Mutating a minibinder against a cyanobacterial protein kinase

The target was a non-specific serine/threonine protein kinase from Cyanophyceae, or possibly one domain of it.

Target sequence: MNPTTVNNQIIGGRYAILRQLGAGGWGETYLAEDLQRLGSCCVIKQLINTHHNPGILKKAQELFEREGKTLIQLGNHPQIPFLFAYFEENNEFYLIEEYIEGESFAQELESKGKLEENLVIDFLMDTLVVLKYVHGNGIIHRDLKPDNIMRRQSDQKFVLIDFGGVKEFLIITA

Starting binder sequence: MTYATSLEPFLKFLESGDSPSKEEIFKILDEFLESRGLDYPDFKPDNFDEVADEILDFFKSVVKIFKENQ

Predicted starting complex, target first:
């Protein structure tokens, strides 16, 4: 079985893959079209079952499901990706989320030399706005770092991503 | 409306040498955000410690970003 989903494949009978956005030993992220939303863009997160240790695999699945449940609880906030779907298909787990066009703040920091203090203050303040909402809903992100904060291209707002901690868990235990 | 224009209050607070209490974190946050017309949310008591820890870790991350990019 090929654990990597190829381009133009349809996932869950609905989501047509356009291209890969990222990959790791834990899973893959794709840009896709939602054929039931007139081809509007979304993100497919795929947890690939390739680990040898059943305990690690079970924990990763639990964290992946936790991201889905957390996004459902947080609902519709402009600085948090909306969850469209969560499901299992062919022994792999999928999250379908809102597409945030832009780059992570970690990528922005890597590409820039000196940062102006005003940019750092804007990063702090915009992130605290979304944290106000998250914490007000009783949610703790648990992996809050520049890698998990995207700067959206359309309005330059900071968007908080990756609520499940699956990536960080797998890095530590690998 | 008054806006925060400097990280200096956070730098001085974190450089004091002592770990701040969770109440001190929220006091500094309130004072900093008032300059932008923001207040931080009311919290349920059950997760107060976890929220304070996450905010402190985020502040430390922001200070680290600032120092490393000077």
């Amino acid at each position: 079985m090929n654990p990597t989903t190829v381009n133009n494949q349809i996932i869950g009978g609905r989501y047509a893959i356009l291209r890969q956005l990222g990959a790791g030993g834990w899973g893959e992220t794709y840009l896709a079209e939602d054929l039931q939303r007139l081809g509007s863009c979304c993100v497919i997160k795929q947890l690939i079952n390739t680990h040898h240790n059943p305990g690690i695999l079970k924990k990763a699945q639990e964290l992946f499901e936790r991201e889905g449940k957390t996004l459902i609880q947080l609902g519709n906030h402009p600085q948090i990706p909306f969850l469209f779907a969560y499901f299992e298909e062919n022994n792999e787990f999928y999250l379908i989320e809102e597409y945030i066009e832009g780059e992570s703040f970690a990528q922005e920091l890597e590409s820039k030399g000196k940062l102006e203090e005003n940019l750092v203050i804007d990063f702090l303040m915009d992130t605290l706005v979304v944290l106000k909402y998250v914490h007000g809903n009783g949610i703790i992100h648990r992996d809050l770092k520049p890698d998990n904060i995207m700067r959206r291209q359309s309005d330059q707002k900071f968007v908080l991503i990756d609520f499940g901690g699956v990536k960080e868990f797998l890095i530590i235990t690998a | 409306m008054t806006y925060a224009t400097s990280l200096e209050p956070f730098l001085k607070f974190l450089e004091s040498g002592d770990s701040p209490s969770k109440e001190e974190i929220f006091k500094i946050l309130d004072e900093f955000l008032e300059s932008r017309g923001l207040d931080y949310p009311d919290f349920k008591p059950d997760n107060f410690d976890e929220v304070a820890d996450e905010i402190l870790d985020f502040f430390k991350s922001v200070v680290k970003i600032f120092k490393e990019n000077q």

Every structure and every effect on binding described here came from computation, not from an experiment.

The first design made R36W, F58L and I65M in the starting binder, which served as the baseline, and predicted binding was reduced. In the binder's third helix, F58 had lain against target F123, L124, T127, L128 and L144; the smaller leucine no longer reached L144. Binder E50 also lost its salt bridge to target R142. These losses may have outweighed the extra nonpolar contacts of the new tryptophan and methionine.

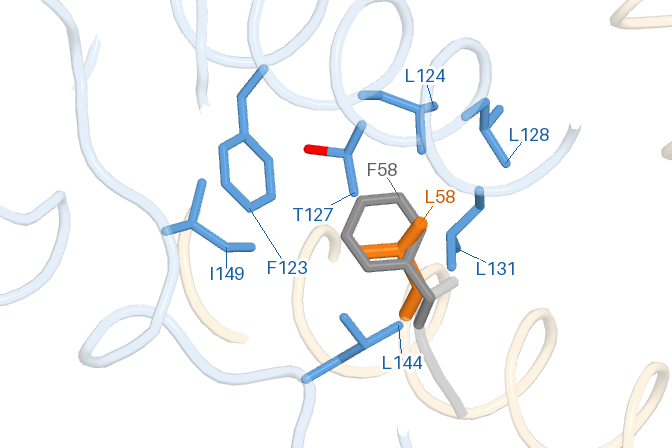
F58L, with the old side chain gray, the new one orange and target residues, including F123, L128 and L144, blue. In every panel, a dashed line is a polar contact in that particular model; the discussion ignores those that don't recur across predictions.

T5L, N47P and F66Y left predicted binding essentially unchanged. Binder Y66 met target E117 and V120 just as phenylalanine had, and the proline gained contact with target F169. Binder E50 switched its salt bridge from target R142 to K167, apparently an even trade. The baseline stayed.

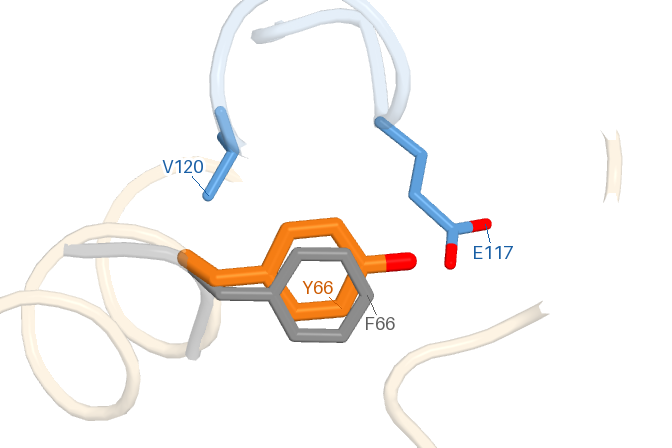
F66Y beside target E117 and V120.

With S6Y, Y40Q and I65M, predicted binding was reduced. In a binder loop, Y40 had rested on target K132 and hydrogen-bonded to H135, whereas glutamine only grazed K132. Binder L7 also lost its backbone hydrogen bond to target E117. The methionine found new nonpolar neighbours, which evidently did not compensate.

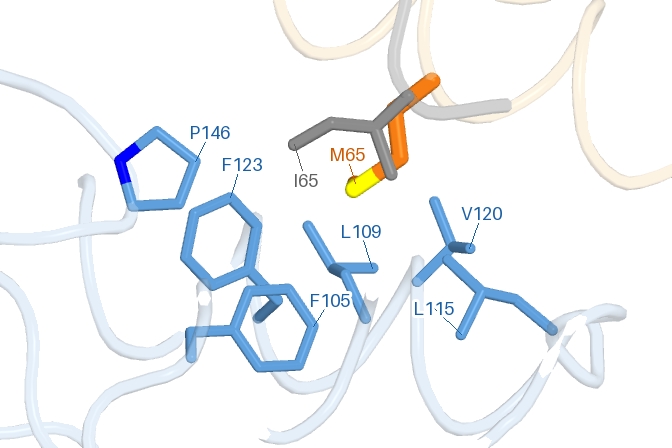
I65M among target F105, L109, L115, V120 and F123.

Y40F, F43Q and F58M also reduced predicted binding. Both loop positions gave up contact with target H135, and the methionine, while reaching target L131, left F123 and L124. A flexible chain probably covered this hydrophobic patch less well than a broad ring, though the loop mutations could share the blame.

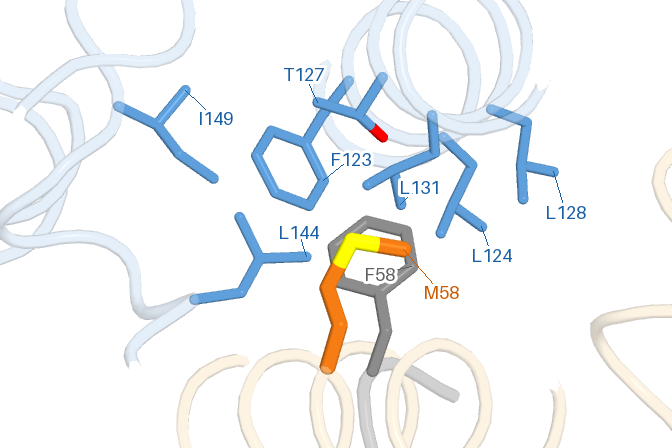
F58M with target F123, L124, L128 and L131.

The next design combined I28A, L29A and E50D, and predicted binding was greatly improved. In the binder's second helix, A29 barely reached target L128, where leucine had sat, but binder F32 now met that residue, and binder L33 met target V129 and K132. Removing bulk may have let the helix settle differently. Binder D50 kept target I140 without the salt bridge to R142, so that bridge appeared dispensable. No single mutation could be credited, and all three entered the new baseline.

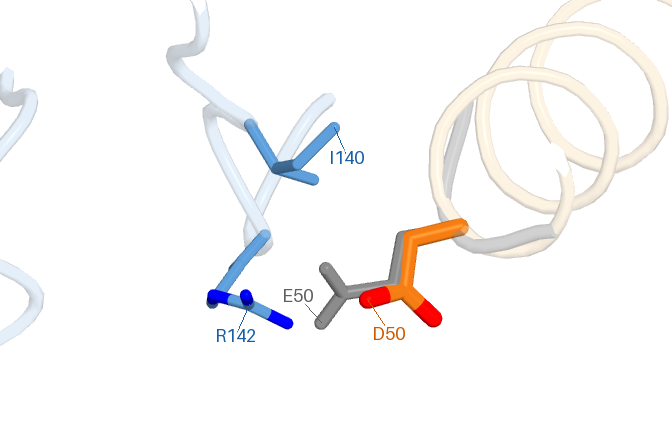
E50D near target I140 and R142.

After L38H, F43L and D50L, predicted binding was about the same, and none was kept. Binder L43 largely surrendered the ring's hold on target K132 and H135, while the histidine settled on target V129 and binder L50 extended to target K167. Gains and losses plausibly cancelled.

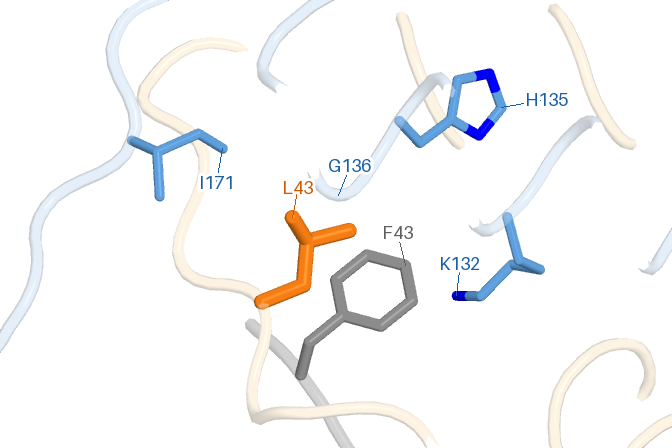
F43L near target K132, H135, G136 and I171.

L38W, F58I and I65W sharply reduced predicted binding. Branched isoleucine lost the contacts that binder F58 had made with target F123, L124, L128 and L131. Further along the helix, bulky W65 left target F105 and F123 for L115 and V120, and binder N69 lost its backbone hydrogen bond to target L115. Poorer packing along the third helix was the likely cause.

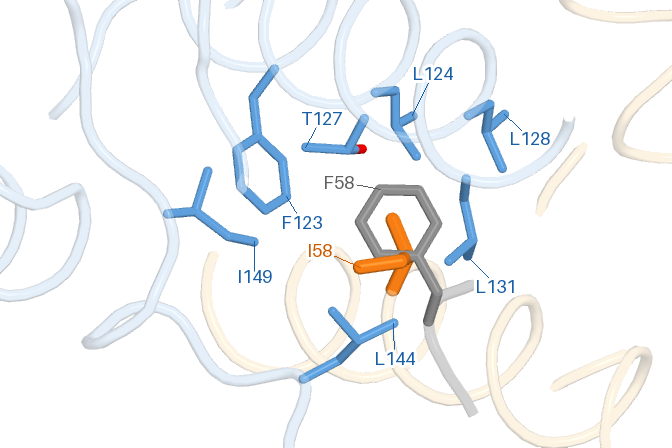
F58I with target F123, L124, T127, L128 and L144.

For D50I, F59K and F66M, predicted binding was greatly reduced. No reliable bound arrangement emerged, so contacts could not explain the result. Binder F59 had lain on target L124 and L128, however, and burying a charged lysine among leucines would be expected to be costly.

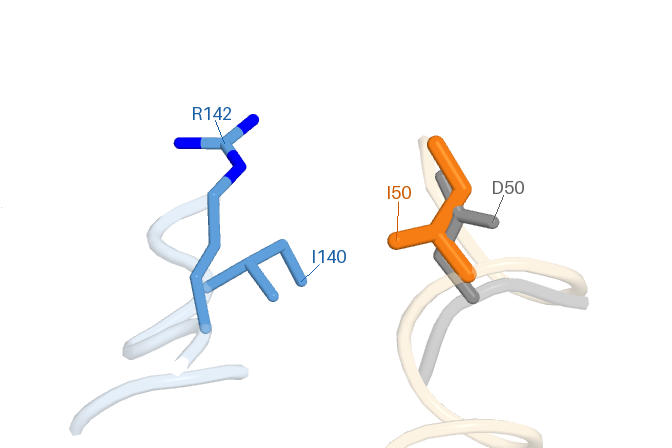
D50I with target I140 and R142.

A design carrying S6H, E54N and N69Y showed reduced predicted binding. Binder E54 had hydrogen-bonded to target H135 and to the backbone of H141 and R142. The shorter, neutral asparagine lost the R142 bond, along with packing against target H141 and L144. That probably cost more than the tyrosine gained by spreading over target L109, G113 and K114.

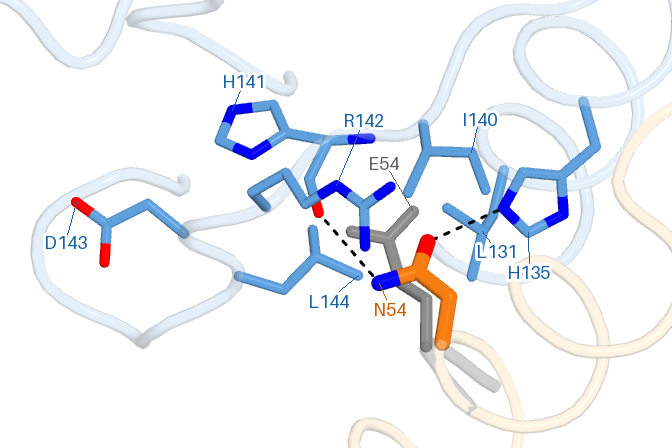
E54N beside target H135, I140, H141 and R142.

When A4E, F59A and S61T were introduced, predicted binding fell steeply. Alanine could not reach target L124 and L128 as the ring had, and neighbouring binder F58 lost target L131. The threonine gained target P146, but the result suggested again that binder position 59 needed nonpolar bulk.

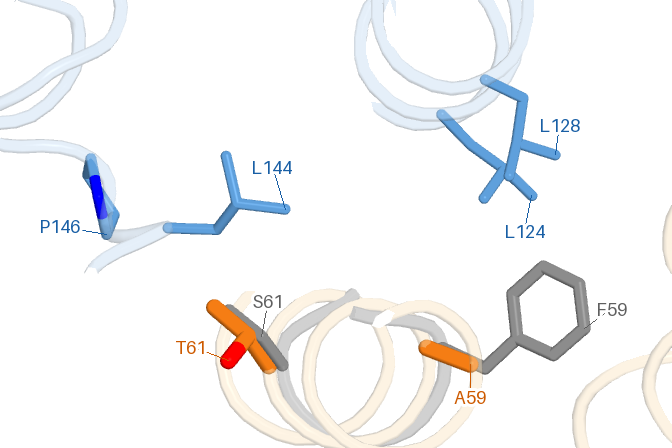
F59A and S61T with target L124, L128, L144 and P146.

F32L, R36W and Y40W made no appreciable difference to predicted binding and were not retained. Binder L32 still covered target M125 and L128, adding L124, and binder W40 stayed on target K132. Binder W36 kept target M125 but lost arginine's salt bridge to D122. Preserved packing may explain the tolerance.

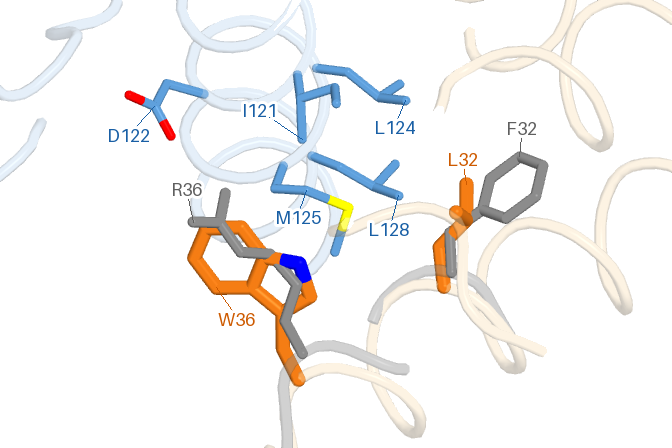
F32L and R36W facing target D122, L124, M125 and L128.

With D50L, E54S and V62Q, predicted binding was much reduced. The binder shifted on the target, and none of the new side chains held a steady contact. Serine was presumably too short for glutamate's hydrogen bonds, and polar glutamine a poor substitute for valine against target F123 and L124.

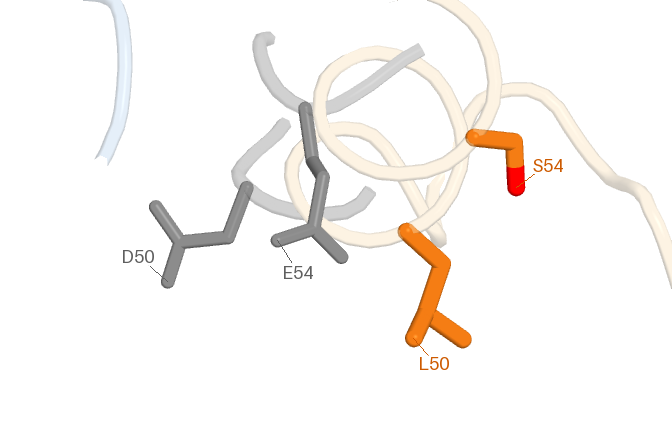
E54S and D50L, with the old binder laid onto the new pose and no target residue close enough to draw.

S6D, D30S and V62E likewise reduced predicted binding greatly. Binder E62 kept target L124 but lost F123, and placed a charge against a nonpolar surface, a likely penalty. Binder S30 also lacked aspartate's salt bridge to target K132, and binder L7 came away from target E117, so the damage may have had several sources.

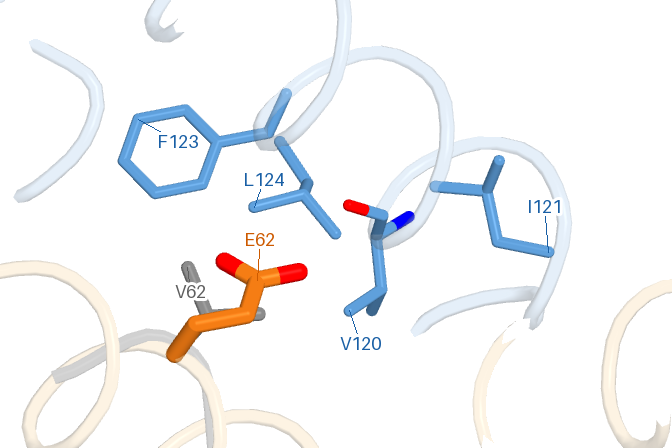
V62E beside target V120, I121, F123 and L124.

D30S, L33F and E54R brought a large reduction in predicted binding. The binder could not be placed with confidence, leaving no new contacts to interpret. One suspect was the long, positive arginine, which could not accept hydrogen bonds as binder E54 could. Phenylalanine might also have crowded leucine's site on target L128, V129 and K132.

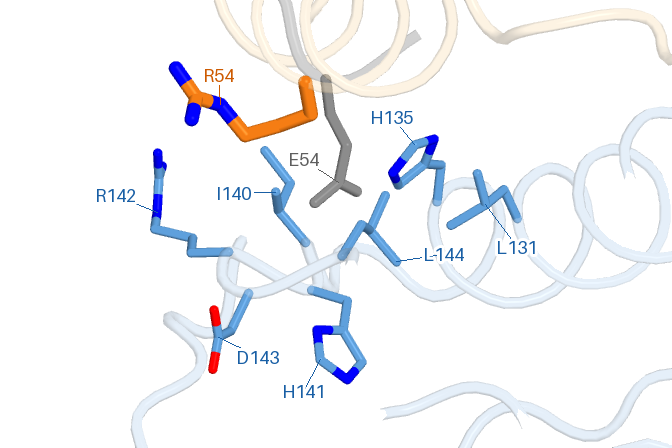
E54R with target H135, I140, H141 and R142.

D50Y, F66N and N69H improved predicted binding, and all three were carried into the baseline. Binder Y50 spanned target I140 and K167, where aspartate had met only I140. Binder H69 kept the backbone hydrogen bond to target L115 and added L109. In the binder loop, Y40 engaged target H135 and F43 reached target F169. Together these gains seemingly outweighed the packing that binder N66 gave up on target E117 and V120.

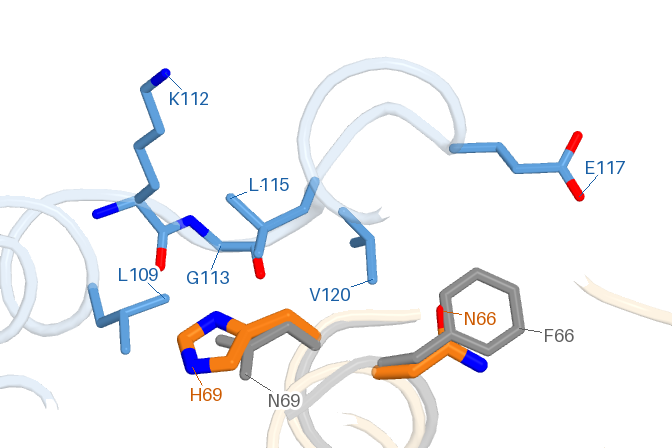
N69H and F66N near target L109, L115, E117 and V120.

Against that baseline, F13V, Y50D and Q70N reduced predicted binding. Aspartate lost target K167, binder F43 and N47 left target F169, and N47 lost its hydrogen bond to the backbone of target L170. Since binder positions 13 and 70 made little or no contact, removing the tyrosine was the likeliest cause, although F13V could have affected the binder's own fold.

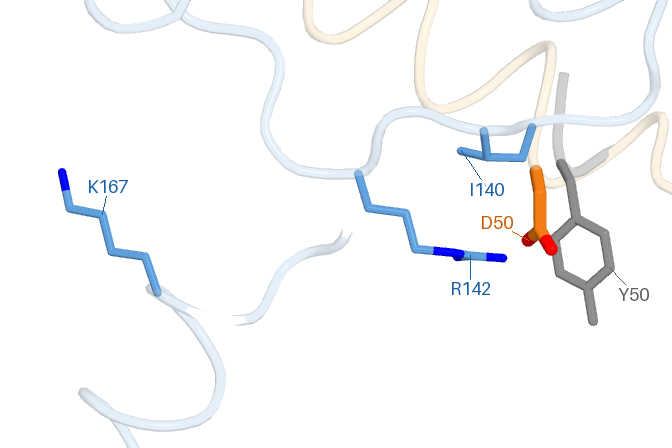
Y50D with target I140, R142 and K167.

With F10L, F32L and K44Y, predicted binding held about steady, and the baseline stood. The leucines kept the phenylalanines' partners among target L124, M125 and L128, and tyrosine lay on target I172 as lysine had. Binder F58 lost target L131 at no evident cost.

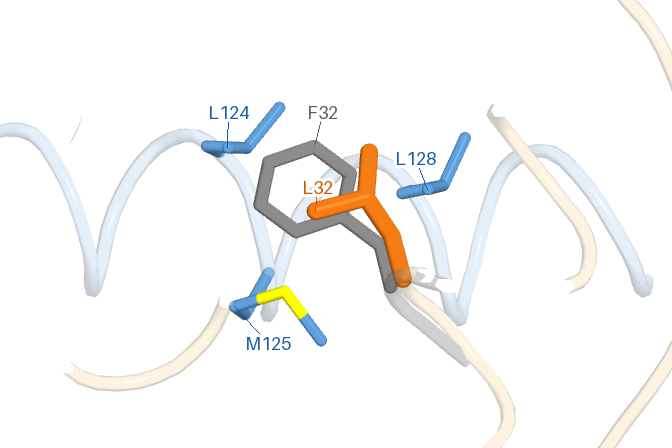
F32L against target L124, M125 and L128.

The best design overall carried I28A, L29A, E50Y, F66N and N69H. Its interface was confidently modelled, and its predicted binding was greatly improved over the start.

Final binder sequence: MTYATSLEPFLKFLESGDSPSKEEIFKAADEFLESRGLDYPDFKPDNFDYVADEILDFFKSVVKINKEHQ

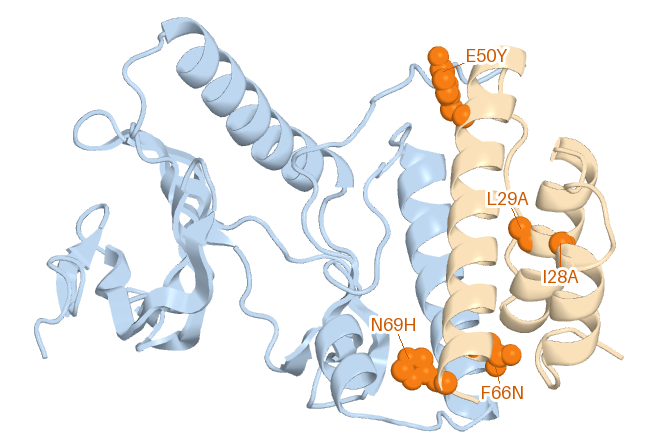
The whole final complex, with the target pale blue, the binder pale orange and side chains that differ from the start as orange spheres.

The predictions favored a binder whose third helix laid F58, F59 and V62 on the hydrophobic patch around target F123, L124 and L128, with binder E54 hydrogen-bonding to target H135 and the backbone of H141 and R142. Every design that altered one of these four fared worse, though always alongside other mutations. The changes to avoid appeared to be smaller side chains at binder positions 58 and 59, polar or charged ones on that patch, and shortening E54 or reversing its charge.

Around this core, the predictions favored alanines at binder positions 28 and 29, tyrosine at 50 and a backbone hydrogen bond from 69 to target L115. Either phenylalanine or leucine served at binder positions 10 and 32, and the salt bridges to target R142 and D122 seemed to matter less than close nonpolar packing.